Biochemist: Our target is a C1q domain-containing protein from Potamilus streckersoni, possibly just one domain of it: MAGVCCITPPQDERGYSLKGVKRSPVVPKVAFTATISNTLSGLNNLGQPLVFDDVHLNIGNGYNKQSGLFLAPVSGLYLILMTISTDYSTGPDVVVVRNGSRLCATIPSMNDHLYAGSPCNVIVQLMQGDEVWAKVYSRFATDRIRDGMWSTFSVALLSMDGSTSS

The starting minibinder is: DAQEEFQEAVREAEENGGANYTIEEVRELAENAEDDDDDAFLKKRQRRKAVRMLEEGKMTSAEAVAQIKLI

Where do they meet?

Structural biologist: The binder's third helix lies across target strands bearing Asp93, Val95, Arg102 and Tyr137, and reaches Phe140 in a neighbouring loop. Its fourth helix meets that loop too, while its first touches target Asn44. All structures and outcomes here are computed, with no binding measured experimentally.

Biochemist: If we make Leu42Lys, Ala50Ile and Lys58Arg in the binder, do we lose affinity?

Structural biologist: Leu42 rests on target Asp93, Val95 and Tyr137, Ala50 on Phe140, and Lys58 pairs with Asp112. Yes, predicted affinity falls sharply, and no reliable pose emerges. Burying a charge against target Val95 may be costly, though any of the substitutions could contribute.

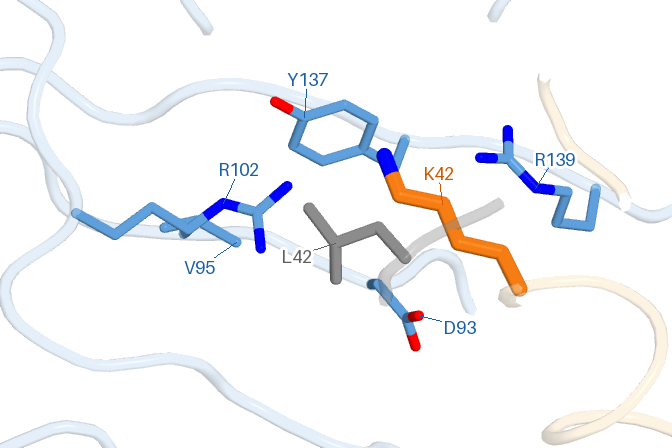
Leu42Lys near target Asp93, Val95 and Tyr137, with the old side chain gray, the new one orange and target residues blue. Here and below, any dashes link polar atoms that lie close in one sampled model; only those that persist from model to model count as bonds in the text.

Biochemist: How do Ala2Val, Leu42Phe and Gln46Lys look for binding?

Structural biologist: Ala2 touches target Asn44, Leu42 occupies the Val95 patch, and Gln46 hydrogen-bonds to Asp93 and the Tyr137 backbone. Very promising: predicted binding improves greatly, making this the parent, the best design so far. The pose shifts. Val2 meets target Gly42 and Ala141, Phe42 extends to Arg102, and Lys46 forms salt bridges with Asp93 and Asp143. A broader ring and a charge complementing those acids plausibly help, but their effects aren't separated.

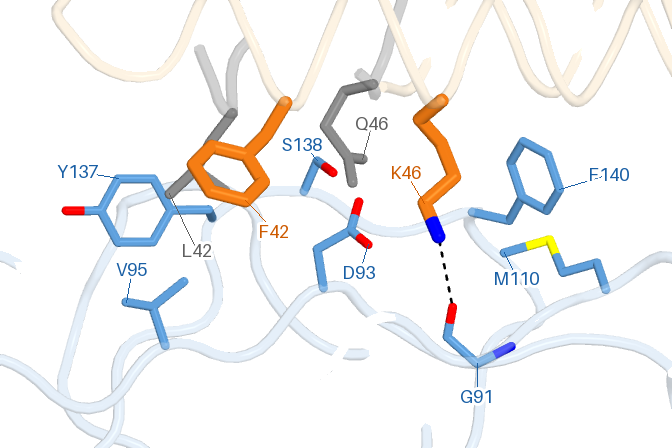
Gln46Lys and Leu42Phe with target Asp93, Val95, Tyr137 and Phe140.

Biochemist: Does the Lys46Gln, Ile71Val mutant lose or gain affinity relative to the parent?

Structural biologist: Lys46 holds those target acids, and Ile71 leans on Phe140. It loses much of its predicted affinity. Gln46 bonds to the target's Tyr137 backbone but cannot replace the salt bridges, and the shorter Val71 makes no lasting contact. Both losses probably matter.

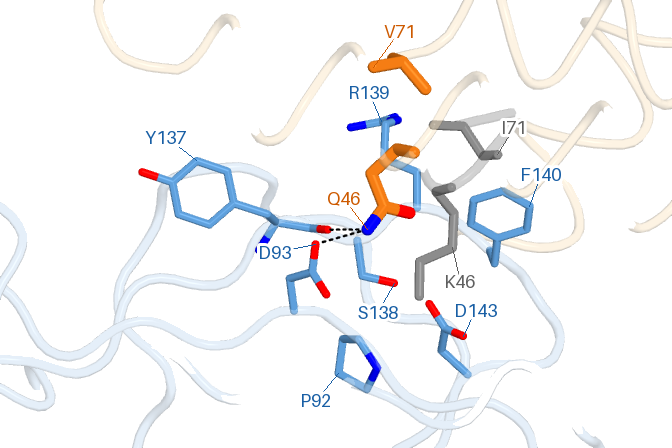
Lys46Gln and Ile71Val with target Asp93, Tyr137, Phe140 and Asp143.

Biochemist: Do Met59Ile and Leu70Phe cost us affinity?

Structural biologist: Met59 grazes target Phe140, and Leu70 makes a backbone hydrogen bond with Arg139. Yes, predicted affinity drops steeply, leaving no dependable pose. Those modest contacts don't explain it; the binder's own packing may be disturbed.

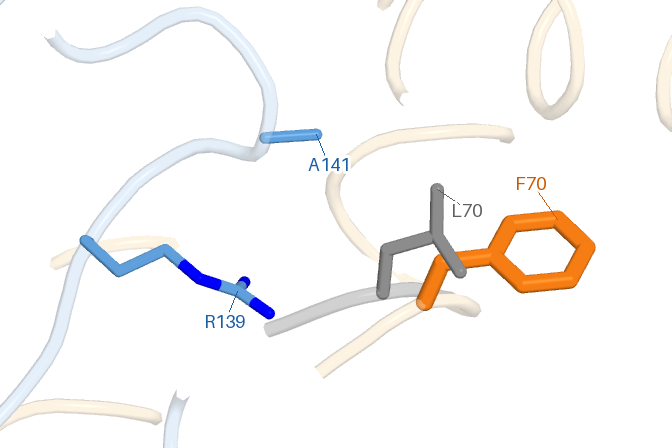
Leu70Phe laid onto the parent's pose, beside target Arg139 and Ala141.

Biochemist: How do Lys46Asp and Ala50Glu look?

Structural biologist: Lys46 pairs with target Asp93 and Asp143, while Ala50 sits against Phe140. Very poor; predicted binding deteriorates badly, with no trustworthy placement. Asp46 would face like charges, and Glu50 would press a carboxylate against a hydrophobic ring.

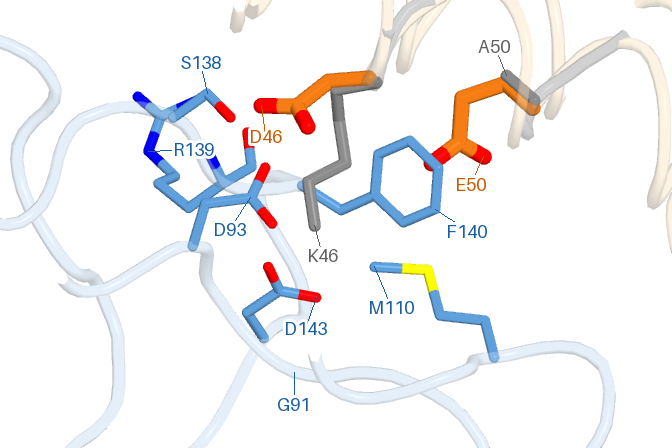
Lys46Asp and Ala50Glu laid onto the parent's pose, near target Asp93, Phe140 and Asp143.

Biochemist: Does the Gln3Arg, Lys49Val mutant lose or gain?

Structural biologist: Gln3 touches target Gly42, and Lys49 lies against Met110 and Phe140. It gains predicted affinity and becomes the parent. Arg3 adds a hydrogen bond to target Ser41, while Val49 keeps the lysine's partners. The new bond may help, as may an uncharged side chain on that greasy surface.

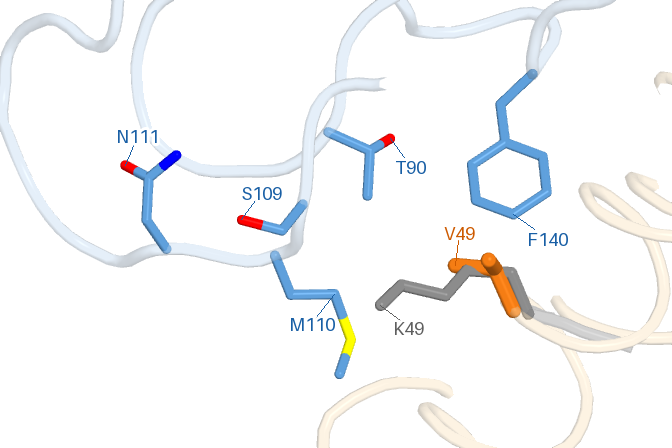
Lys49Val with target Met110 and Phe140.

Biochemist: If we make Phe42Glu and Leu70Lys, do we lose affinity?

Structural biologist: Phe42 covers target Asp93, Val95, Arg102, Ala105 and Tyr137; Leu70 has its backbone bond with Arg139. Yes, heavily, by the prediction, and the pose becomes uncertain. Glutamate would replace a broad nonpolar contact with negative charge beside target Asp93. Lys70 may add to the damage.

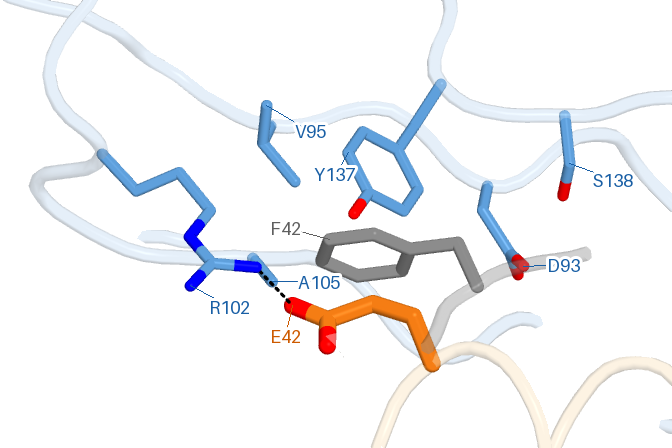
Phe42Glu among target Asp93, Val95, Arg102 and Tyr137.

Biochemist: What is the outlook for Glu56Asn, Gln67Asp and Leu70Ile?

Structural biologist: Glu56 brushes target Met110, Gln67 rests on Phe140 and hydrogen-bonds to Thr142 and the Ala141 backbone, and Leu70 bonds to Arg139. Poor; modelled binding deteriorates greatly. Asp67 keeps only the Phe140 contact, Ile70 just grazes Arg139, and Asn56 has no stable partner. Losing hydrogen bonds to this target loop is a likely cause.

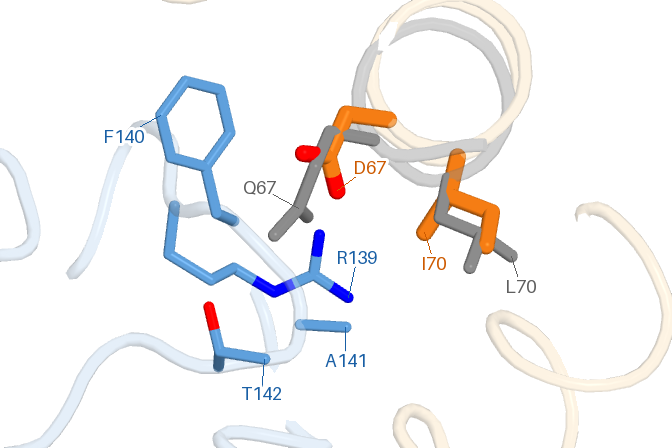
Gln67Asp and Leu70Ile with target Arg139, Phe140, Ala141 and Thr142.

Biochemist: Does Met53Thr with Gln67Asn lose or gain affinity?

Structural biologist: Met53 lies on target Met110, and Gln67 bonds to Ala141 and Thr142. The predicted loss is large. Thr53 only skims target Asn111, and Asn67 touches Phe140 without either bond. Asparagine keeps the amide but is a carbon shorter, suggesting that reach matters, although Thr53 sacrifices packing too.

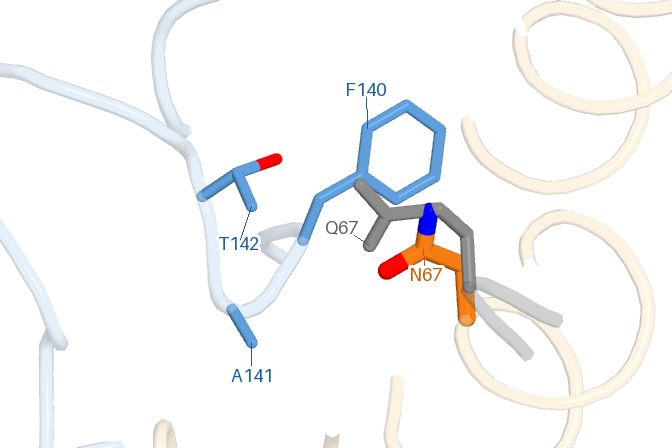
Gln67Asn with target Phe140, Ala141 and Thr142.

Biochemist: Do we lose affinity with Phe42Glu, Lys46Ile and Ile71Trp?

Structural biologist: Phe42 covers the target's Val95 patch, Lys46 binds Asp143 and the Gly91 backbone, and Ile71 touches Phe140. Yes, expected affinity plunges, and no convincing complex forms. The aromatic ring and the positive charge disappear together, so the bulky Trp71 can't be judged separately.

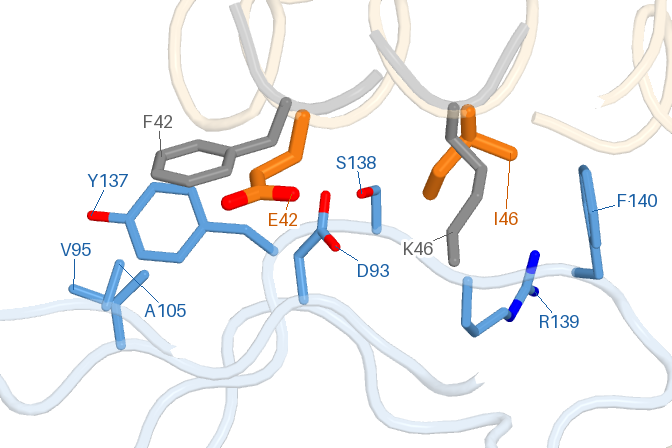
Phe42Glu and Lys46Ile laid onto the parent's pose, near target Asp93, Val95, Tyr137 and Phe140.

Biochemist: How do Asp39Asn and Phe42Leu look for binding?

Structural biologist: Asp39 rests on target Tyr137, and Phe42 spans from there to Ala105. Poor; predicted binding weakens. Asn39 gains hydrogen bonds with target Arg102 and Tyr137, but Leu42 keeps only Tyr137, and binder Asp38 loses its bonds to Arg102 and Lys135. Leucine seems too small for this patch, despite being hydrophobic.

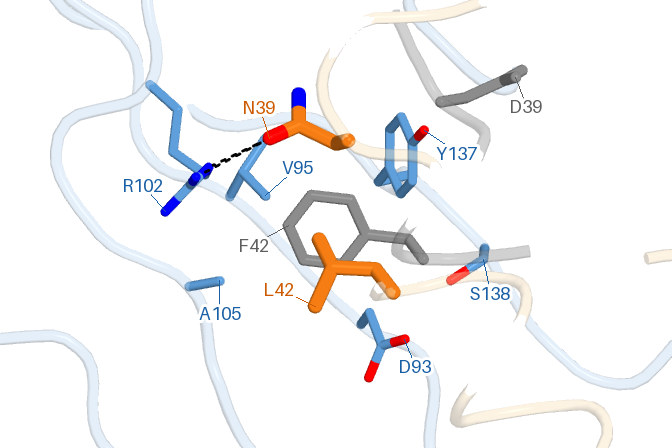
Phe42Leu and Asp39Asn with target Val95, Arg102, Ala105 and Tyr137.

Biochemist: Does the Asp37Glu, Asp39Tyr mutant lose or gain against the parent?

Structural biologist: Asp37 has no consistent partner, and Asp39 touches target Tyr137. It gains in predicted affinity, so both substitutions carry forward. Tyr39 lies against target Lys135 as well as Tyr137, while Glu37 merely brushes Arg102. The ring's extra packing is the likelier explanation, though it isn't isolated.

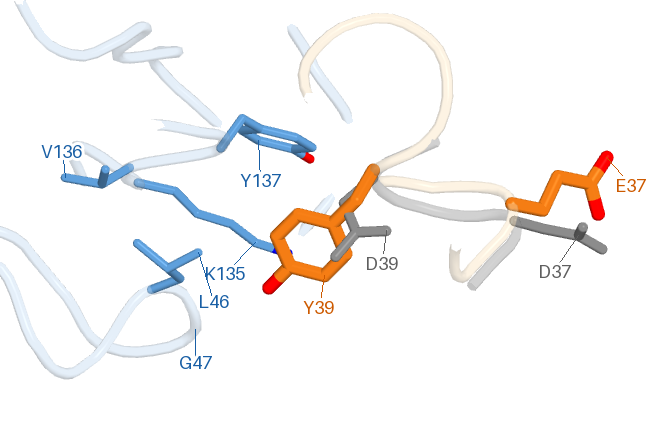
Asp39Tyr and Asp37Glu with target Leu46, Lys135 and Tyr137.

Biochemist: If we make Val2Ala, Phe42Trp and Val49Phe, do we lose affinity?

Structural biologist: Val2 nestles against target Gly42, Asn44 and Ala141, Phe42 fills its patch, and Val49 touches Phe140. Yes, computed affinity falls a long way. Ala2 stops packing against target Asn44, Trp42 loses Ala105 and the backbone bond with Ser138, and Phe49 adds no partner. Binder Tyr39 also leaves target Lys135. The larger rings may keep the helix from seating properly.

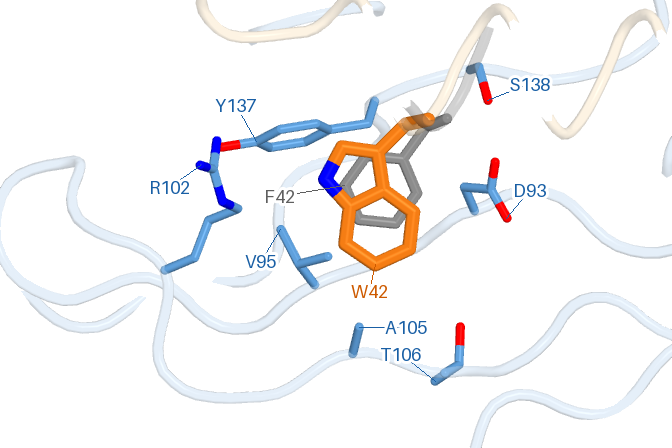
Phe42Trp with target Val95, Arg102, Ala105, Tyr137 and Ser138.

Biochemist: How does Arg45Tyr with Leu70Met look?

Structural biologist: Arg45 pairs with target Asp93 and lies on Ile107; Leu70 bonds through its backbone to Arg139. Very poor: modelled binding collapses, with no well-defined pose. Tyrosine cannot supply the salt bridge, but every mutant replacing Leu70 has fared badly, so the cause is ambiguous.

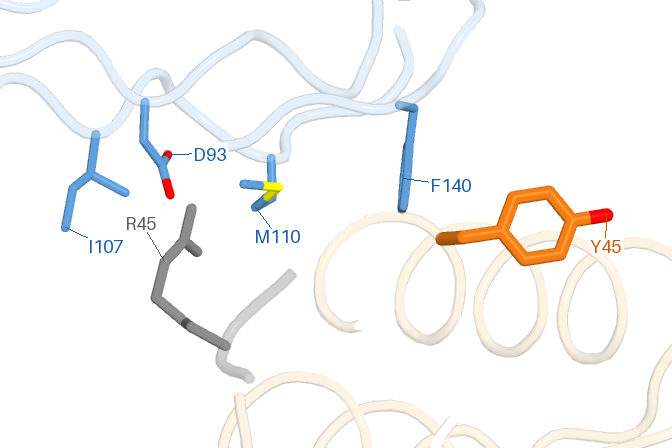
Arg45Tyr laid onto the parent's pose, near target Asp93 and Ile107.

Biochemist: Is affinity lost or gained with Arg3Tyr, Glu37Gln and Gln67Arg?

Structural biologist: Arg3 bonds to target Ser41, Glu37 grazes Arg102, and Gln67 bonds to Ala141 and Thr142. Predicted affinity is lost. Tyr3 leaves Ser41 for Thr142, Gln37 changes little, and Arg67 keeps the Thr142 bond but not the one to Ala141. The missing hydrogen bonds could account for the decline.

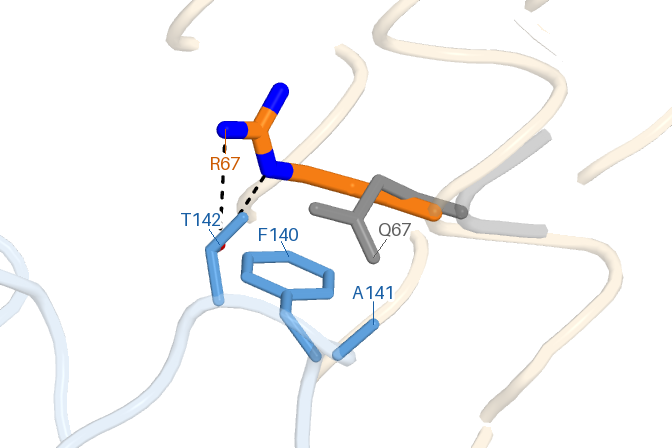
Gln67Arg with target Phe140, Ala141 and Thr142.

Biochemist: Would Phe42Thr and Gln67Trp cost affinity?

Structural biologist: Phe42 sits over target Val95 and Tyr137, and Gln67 holds Ala141 and Thr142. Yes, the predicted drop is severe, and the binder finds no credible position. Threonine probably leaves the patch underfilled, while tryptophan is unlikely to reproduce glutamine's bonds.

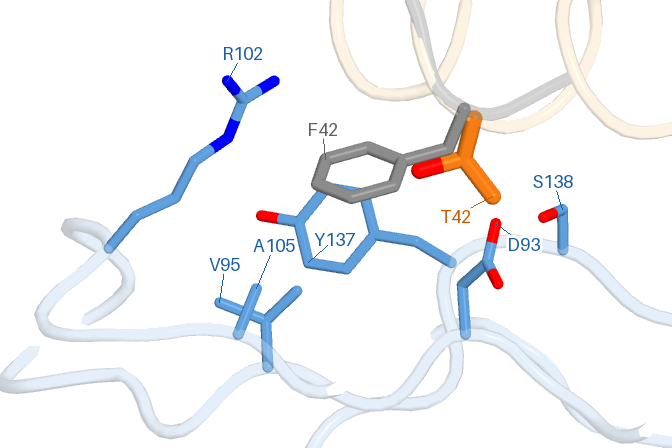
Phe42Thr laid onto the parent's pose, among target Asp93, Val95, Ala105 and Tyr137.

Biochemist: How do Val2Trp and Arg3Phe look for binding?

Structural biologist: Val2 touches target Gly42, Asn44 and Ala141, and Arg3 bonds to Ser41. Poor; expected binding deteriorates. Trp2 spreads onto target Leu43 and Arg139 but loses the backbone bond with Asn44, and Phe3 makes only glancing contacts. The added bulk apparently doesn't repay the lost hydrogen bonds.

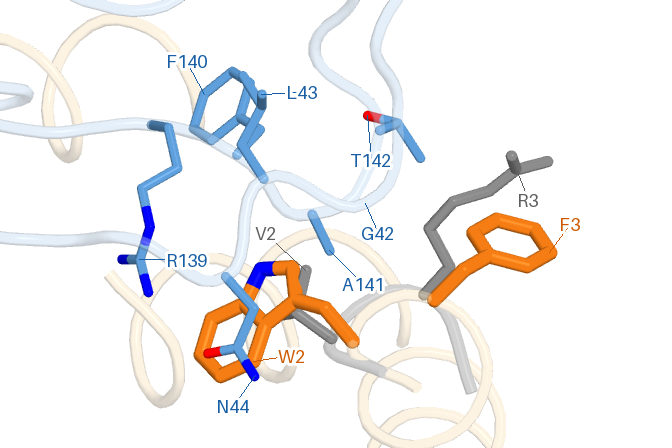
Val2Trp and Arg3Phe with target Gly42, Leu43, Asn44, Arg139 and Ala141.

Biochemist: Does the Tyr39Asp, Lys43Leu mutant lose or gain affinity?

Structural biologist: Tyr39 lies on target Lys135 and Tyr137, while Lys43 lightly touches Leu46, Tyr137 and Ser138. It loses predicted affinity. Leu43 settles on target Ser138, but Asp39 only skims Arg102 and Tyr137, and binder Asp38 lets go of Tyr137. This fits a role for the ring at 39, though Leu43 may contribute.

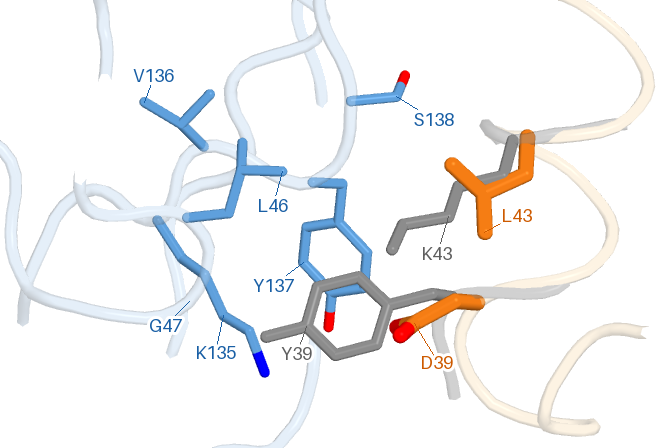
Tyr39Asp and Lys43Leu with target Lys135, Tyr137 and Ser138.

Biochemist: Which design comes out best overall?

Structural biologist: The one carrying Ala2Val, Gln3Arg, Asp37Glu, Asp39Tyr, Leu42Phe, Gln46Lys and Lys49Val. It has a confidently modelled interface and is predicted to bind far better than the starting design: DVREEFQEAVREAEENGGANYTIEEVRELAENAEDDEDYAFFKKRKRRVAVRMLEEGKMTSAEAVAQIKLI

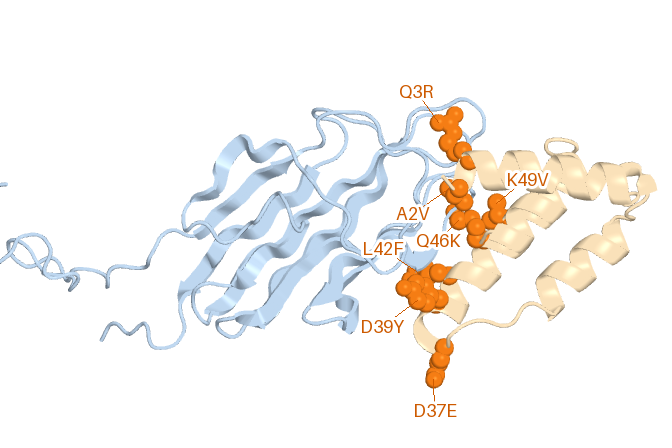
The final complex, with the target pale blue, the binder pale orange and side chains differing from the start as orange spheres.

Biochemist: So what does this target want from a binder?

Structural biologist: Substitutions always came in groups, so individual preferences are inferences. On the third helix, the predictions favor phenylalanine at 42 over target Val95, Ala105 and Tyr137, and tyrosine at 39 against Lys135 and Tyr137. They favor positive charge at 45 and 46, facing target Asp93 and Asp143, while binder Asp38 pairs with Arg102 and Lys135.

Target Phe140 suits nonpolar neighbours, here binder Val49, Ala50, Met53 and Ile71. Around the edge, glutamine at 67 reaches target Ala141 and Thr142, valine at 2 fits beside Asn44, and arginine at 3 bonds to Ser41.

The predictions disfavor charged, smaller or larger residues at 42, losing the lysine at 46, shortening 67, and aromatic rings at 3. Leu70 also seems best left alone, although its backbone contact doesn't explain why.